# Designing a minibinder against a DnaJ domain-containing protein

The target was a DnaJ domain-containing protein from Betaproteobacteria.

Target sequence: MKDYYAVLGVEADASDGALKSAYRRRASEFHPDRNPSPDAAQKFRETQEAYDLLSDPAKRHDHDENRRRSLLENPLATAQDIWKTYMNKLVQ

Starting binder sequence: SYEEELAQLKQDIKEDHAVLRTIAKILIGEARKSAENTRKAIAIVDSMYSQLEELEKKADKPMKIRARVMMRFLEKVKAELQEILAAM

Computed backbone of the complex, before any changes:
Amino acid sequence: MKDYYAVLGVEADASDGALKSAYRRRASEFHPDRNPSPDAAQKFRETQEAYDLLSDPAKRHDHDENRRRSLLENPLATAQDIWKTYMNKLVQ
Amino acid sequence: SYEEELAQLKQDIKEDHAVLRTIAKILIGEARKSAENTRKAIAIVDSMYSQLEELEKKADKPMKIRARVMMRFLEKVKAELQEILAAM
């Protein structure tokens, strides 16, 4: 599963304020007007998607439940998914 | 400017560590359950380390620094996992 906390570079217990701060920093960093990188637009969209999901209480709850189940059923694979999510962000 | 670039690098490293701490907590927690889980956790760390080595070779200077810092963190995680394994 895609870990939206990894997309924002925060831990899963992040406060609403920490989520907003991480979003603002990443959105500013990847904003296509200031970032000429060919992958900036994709990283910008991914950052917006993560925040849209995590800033909505119902969507965040569903994500947290899916994450909790993944950790119960296959914790080592869940750790690998978190890393894959973050590593893809680094190289894109 | 140099100051702006340094501030951005420091924040990137902070975010890198947040993700690595999350992963480390899971791996160490599973390792304590059995030697087999410890060996699997070590294999995961080794794979992550290899991917960061590849990133370091190809990346610009700020990303090379980030990759090296993450690799140093993973070395510490691996050392802890090896201690857990040795205690079993």

Every structure and binding outcome here was computed, and none came from experiment.

## 1. D16L, L27M and L52E

The starting design served as the first reference. On binder helix 1, D16 packed against target Y86 and formed hydrogen bonds with it, including a backbone bond, while L27 grazed target L76 and A79. On helix 2, L52 rested against target W83.

The variant was predicted to weaken binding. L16 still met Y86 but without hydrogen bonds, M27 reached L76, and E52 lay against W83. Losing those bonds or putting a charge beside an aromatic ring could each have been costly, but their effects were not separated.

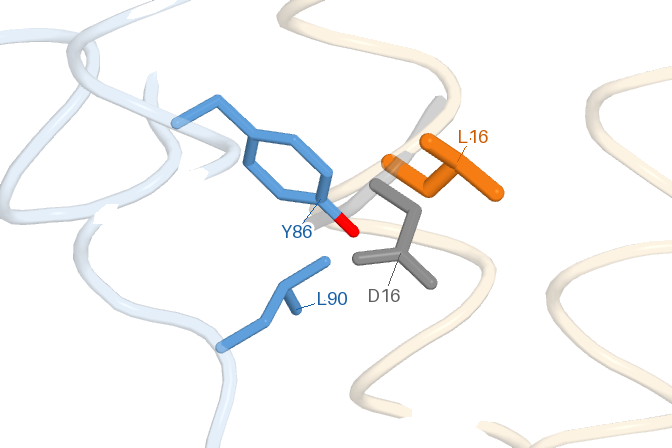
Binder substitution D16L, with the old side chain in gray, the new one in orange, and target Y86 and L90 in blue. In every panel, a dashed line is a polar contact in that particular model; the description keeps to bonds found in a majority of the models.

## 2. Q8D, E15D and E30I

All three positions lay on binder helix 1. Q8 brushed target R25 and E29, E15 contacted target G9 and formed salt bridges with R25 and R26, and E30 sat against target P75 and L76.

The calculation favored this variant, which became the reference. D8 made no lasting contact, while D15 and I30 kept their predecessors' partners. Isoleucine plausibly suited the nonpolar proline and leucine better than glutamate had, and the shorter aspartate may have held the arginines with less loss of flexibility. No single substitution could be credited.

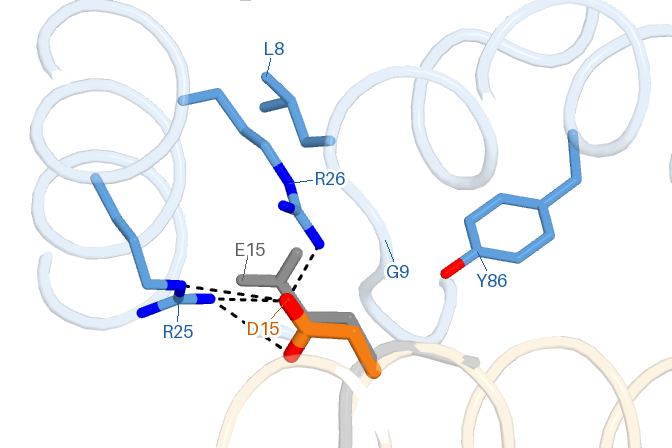
Binder E15D beside target G9, R25, R26 and Y86.

## 3. D15Y, K40Y and R66Y

Binder D15 paired with target R25 and R26, K40 on helix 2 leaned on target L76, and R66 on helix 3 lay near the like charge of target R26.

The three tyrosines were expected to reduce affinity sharply. No reliable bound arrangement emerged, so new contacts could not be read. Removing the acid at position 15 was one possible cause, though either of the other changes could have mattered.

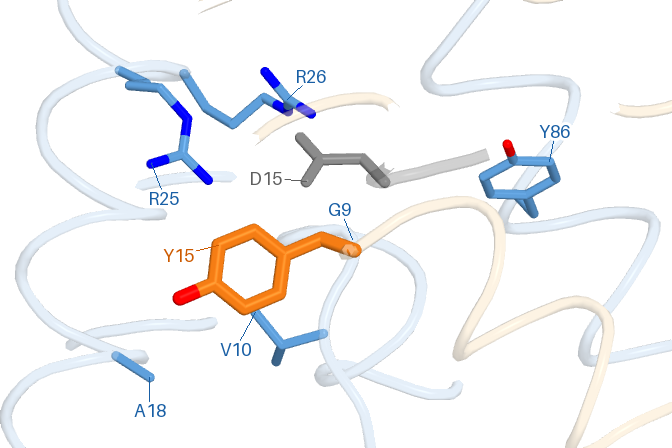
Binder D15Y, shown with target G9, V10, R25 and R26.

## 4. D15Q

Binder D15 sat against target G9, with its carboxylate bridging target R25 and R26. Replacing it with neutral glutamine was predicted to weaken binding.

Q15 retained the G9 contact and hydrogen-bonded to R26, but its salt bridges were gone. Binder D8 picked up a salt bridge and a backbone hydrogen bond with R25, evidently without making up the difference. The arginine pair appeared to prefer a negative charge at position 15.

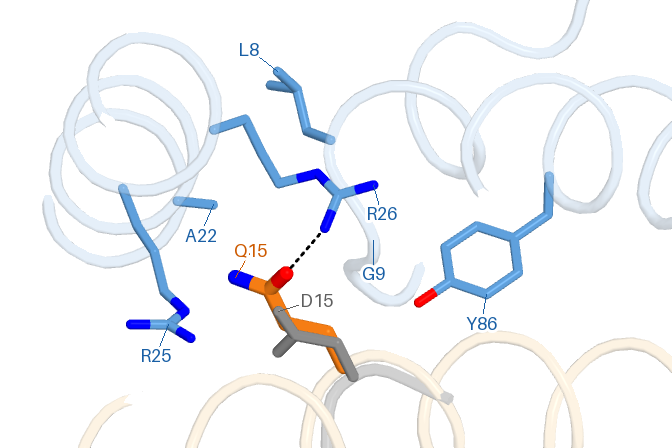
Binder D15Q near target G9, R25 and R26.

## 5. A18H, M48F and M63L

Binder A18 on helix 1 only skimmed target G9 and E11. M48 on helix 2 contacted target W83, and M63 on helix 3 contacted target L90.

This combination was disfavored by the calculation. H18 packed against target V10 and hydrogen-bonded to E11, and F48 touched target Q80 as well as W83. However, L63 scarcely reached L90, binder L55 and M70 lost it, and L55 also left target M87. The loosening of this hydrophobic patch probably outweighed the gains.

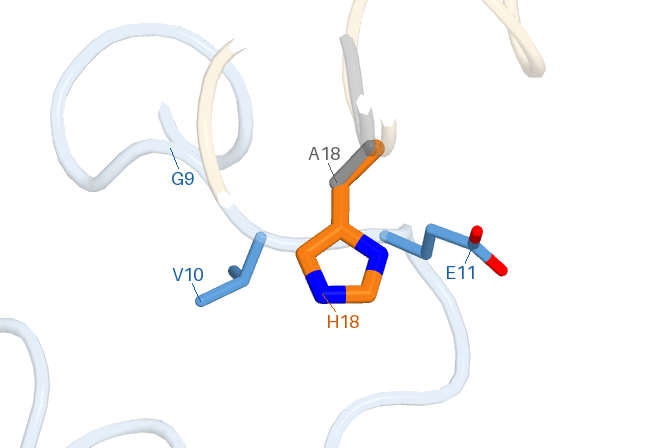
Binder A18H alongside target G9, V10 and E11.

## 6. D15E, A18R and Q82E

In the reference, binder D15 bridged target R25 and R26, A18 lay at the edge of target G9 and E11, and Q82 on helix 3 had no stable target partner.

The variant was expected to reduce affinity. E15 lay against target Y86 without the salt bridges, R18 hydrogen-bonded to the backbone of G9, and E82 remained unengaged. Glutamate at 15 had reached both arginines in the starting design, so its length alone seemed an unlikely explanation. The substitutions together may have shifted the helix.

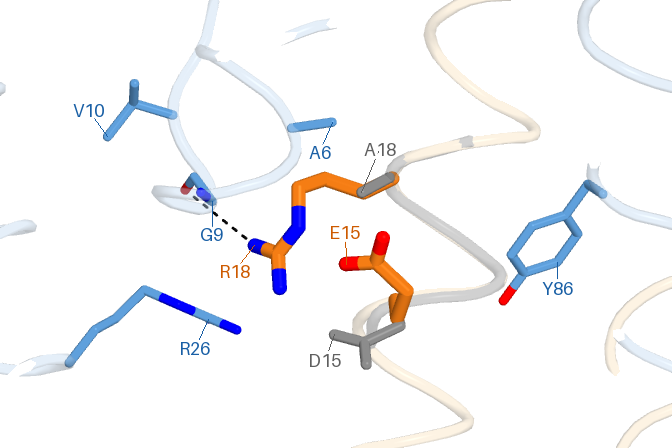
Binder D15E and A18R near target G9, R26 and Y86, with the old binder superimposed on the new pose.

## 7. I26L

Binder I26, on helix 1, nestled against target L71, P75 and A79. Exchanging it for leucine was predicted to weaken binding greatly.

L26 kept L71 and A79 but not P75, and a salt bridge between binder K25 and target E11 disappeared. These modest changes did not readily explain so large an effect. Leucine branches farther from the backbone than isoleucine, and its bulk may have fitted poorly here.

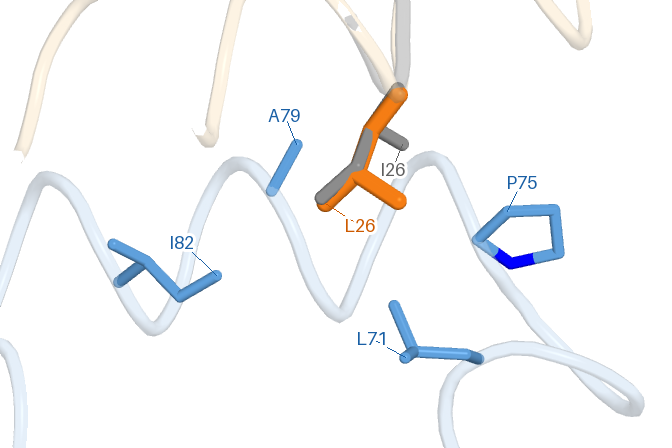
Binder I26L among target L71, P75, A79 and I82.

## 8. L52A

Binder L52, on helix 2, was one of several residues around target W83. Trimming it to alanine left predicted affinity essentially unchanged, and the reference was retained.

A52 had no persistent target contact, but binder Q51 and M70 now packed against W83. These residues may have compensated, making the leucine dispensable.

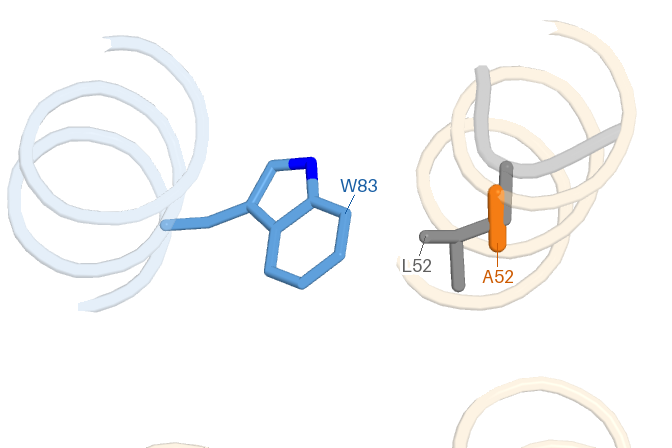
Binder L52A next to target W83.

## 9. I26A

This substitution removed most of the binder side chain that met target L71, P75 and A79. It was expected to enhance affinity, and the variant became the new reference.

A26 made only glancing contact with those residues. Binder A18 now packed against target E11, while binder K25 lost its salt bridge to E11. Since alanine outperformed both isoleucine and leucine, the site was probably crowded, and a small residue may have let helix 1 settle more comfortably.

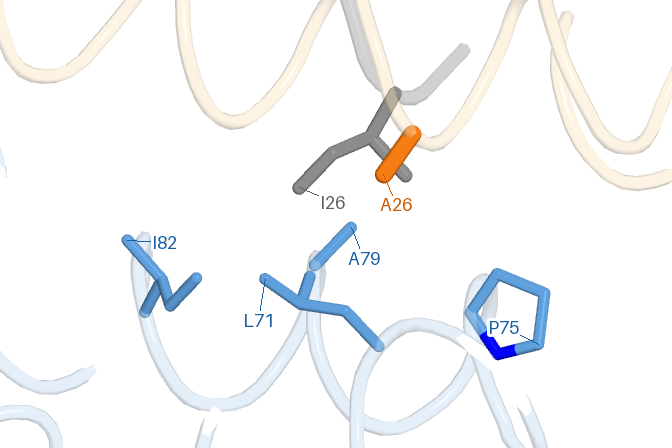
Binder I26A facing target L71, P75, A79 and I82.

## 10. A18R

Binder A18 now rested on V10 and E11 in a target loop. The calculation disfavored arginine in its place.

R18 preserved both contacts and added a salt bridge with E11, so the contacts alone did not account for the result. Immobilizing and partly desolvating a long, charged side chain may have cost more than the ion pair returned.

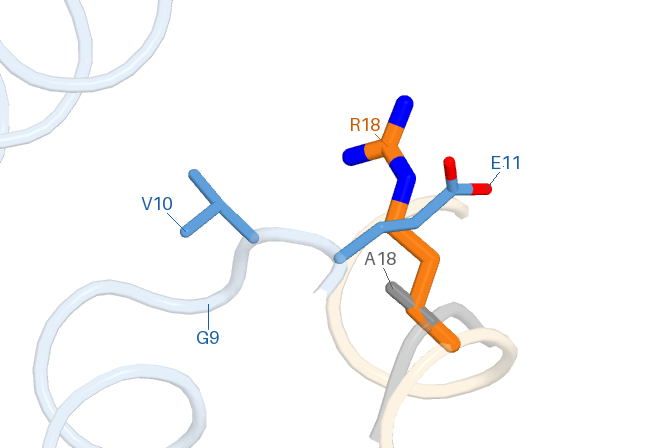
Binder A18R by target G9, V10 and E11.

## 11. I23Y, L27Y and M63I

On binder helix 1, I23 contacted target I82 and W83, and L27 contacted target A79. On helix 3, M63 met target L90.

A large loss of affinity was predicted. Y23 kept the same partners and Y27 added target L76, but I63 hardly reached L90, and binder M70 lost that contact. The two rings may have wedged the helices apart, although poorer packing around L90 could also have contributed.

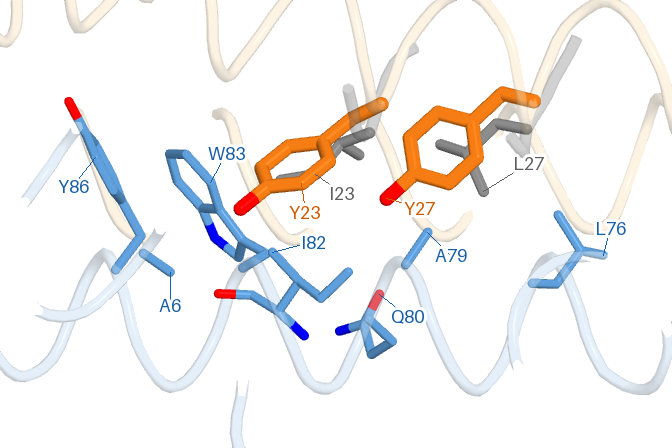
Binder I23Y and L27Y with target L76, A79, I82 and W83.

## 12. I23W

Here binder I23, which lay against target I82 and W83, was changed alone. Tryptophan was strongly disfavored by the calculation.

W23 lost both partners and instead touched target A79, which binder L27 no longer reached. Together with the preceding variant, this suggested that position 23 had room for a medium aliphatic side chain but not for a large ring.

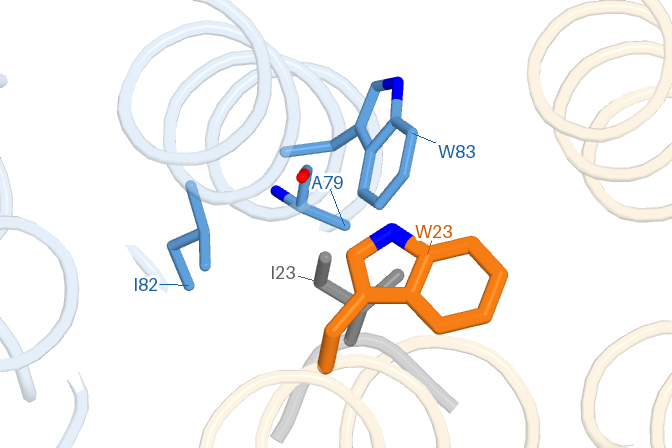
Binder I23W opposite target A79, I82 and W83.

## 13. K40M, I44K and M70V

On binder helix 2, K40 and I44 both touched target L76, and I44 also met target Q80. M70 on helix 3 packed against target L90.

The variant was expected to reduce affinity substantially. M40 only brushed L76, K44 kept just Q80, and V70 lost L90. Binder T22 gained a hydrogen bond to target R67, but binder D16 lost its backbone bond to target Y86. Thinner hydrophobic packing at both L76 and L90 was a likely cause, though it could not be assigned to one substitution.

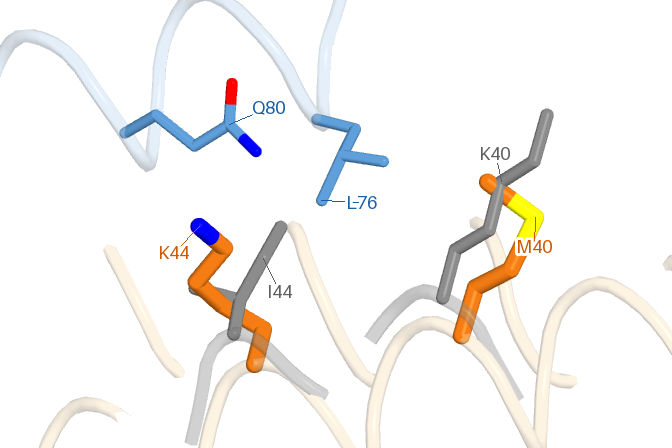
Binder I44K and K40M beside target L76 and Q80.

## 14. D8Q, Q11R and A26I

Along binder helix 1, D8 had no regular partner, Q11 lay against target R25, and A26 lightly touched target L71, P75 and A79.

These substitutions were predicted to weaken binding markedly. Q8 remained free, R11 brought a positive charge next to R25, and I26 resumed its earlier packing. Restoring isoleucine undid the favorable change of variant 9, and repulsion between the arginines probably added to the penalty.

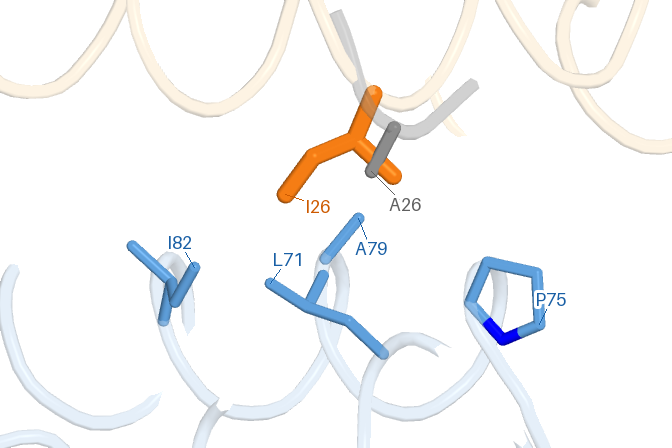
Binder A26I amid target L71, P75, A79 and I82.

## 15. R66Y

Binder R66, on helix 3, sat close to another positive side chain, target R26. The calculation heavily disfavored its replacement by tyrosine.

Y66 found no stable target contact, binder D16 lost its backbone hydrogen bond to target Y86, and binder L55 separated from target M87. Despite the apparent repulsion, arginine may have supported the surrounding structure. This substitution could also have accounted for much of the outcome of variant 3.

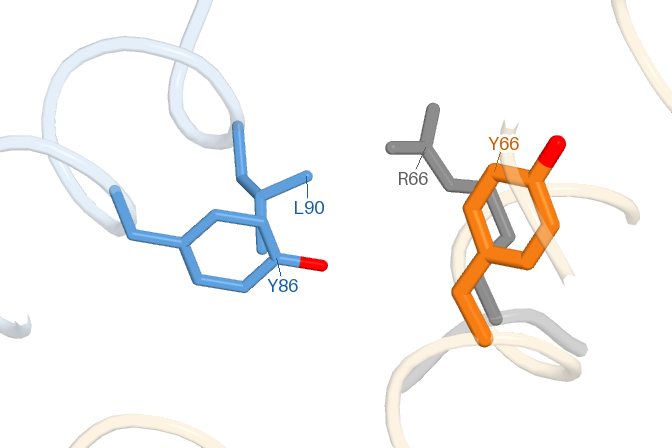
Binder R66Y, shown with target Y86 and L90.

## 16. T22I, A41G and L52F

Binder T22 on helix 1 grazed target R67 and I82. On helix 2, A41 skimmed target L76, and L52 contacted target W83.

Binding was predicted to be much weaker. I22 met target A79, G41 had no steady partner, and F52 spanned target W83 and M87. Elsewhere, binder D15 lost its salt bridges to target R25 and R26 and approached the negative target E11. Added bulk may have displaced the binder, and glycine may have destabilized helix 2.

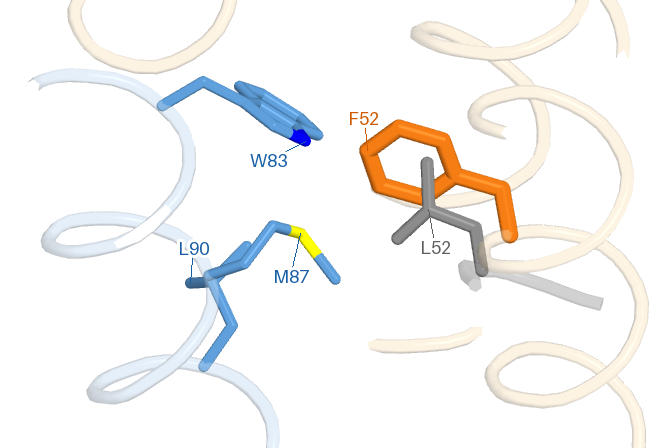
Binder L52F near target W83, M87 and L90.

## 17. M48W

Binder M48, on helix 2, lay against target W83. Tryptophan at this position was expected to reduce affinity.

W48 covered target A79 and Q80 as well as W83. Other contacts rearranged: binder I23 replaced L27 at target A79, and binder L52 replaced L55 at target M87. As with phenylalanine in variant 5, a rigid ring may have disturbed packing that flexible methionine allowed.

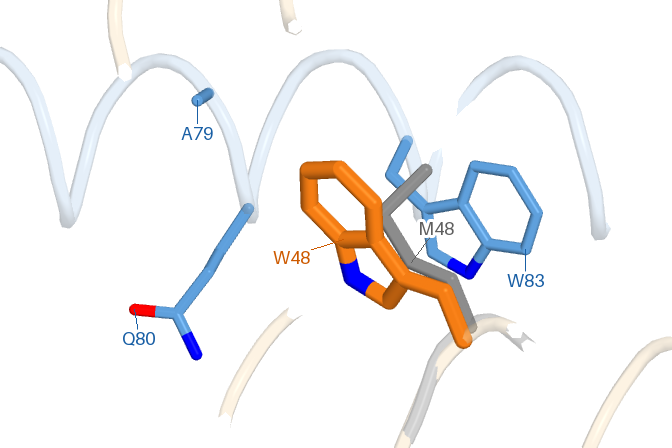
Binder M48W alongside target A79, Q80 and W83.

## The final design and the target's preferences

The best design was variant 9, which carried Q8D, E15D and E30I from variant 2 together with I26A. The calculation favored it over the start by a wide margin, and its interface was predicted with confidence.

Final binder sequence: SYEEELADLKQDIKDDHAVLRTIAKALIGIARKSAENTRKAIAIVDSMYSQLEELEKKADKPMKIRARVMMRFLEKVKAELQEILAAM

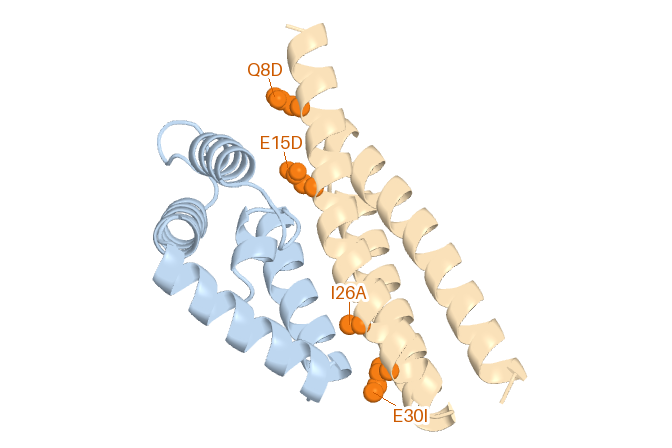
The final complex, with the target in pale blue, the binder in pale orange, and side chains that differ from the start as orange spheres.

The predictions favored complementary polar groups along helix 1. Binder D12 paired with target R26, D15 with target R25 and R26, and R21 with target E11, while D16 hydrogen-bonded to target Y86. Neutralizing position 15 was disfavored, as were combinations that put leucine at 16 or arginine at 11.

Against the target's nonpolar helical surface, they favored moderately sized hydrophobic residues. Binder I30 and I44 covered target L76, binder L20, I23 and M48 surrounded target W83, and binder L55, M63 and M70 gathered at target L90. Alanine did best at binder positions 18 and 26 and was tolerated at 52.

The predictions argued against large rings at binder positions 23 and 48, against combinations that loosened packing at target L76 or L90, and against replacing binder R66 merely because it lay near a like charge.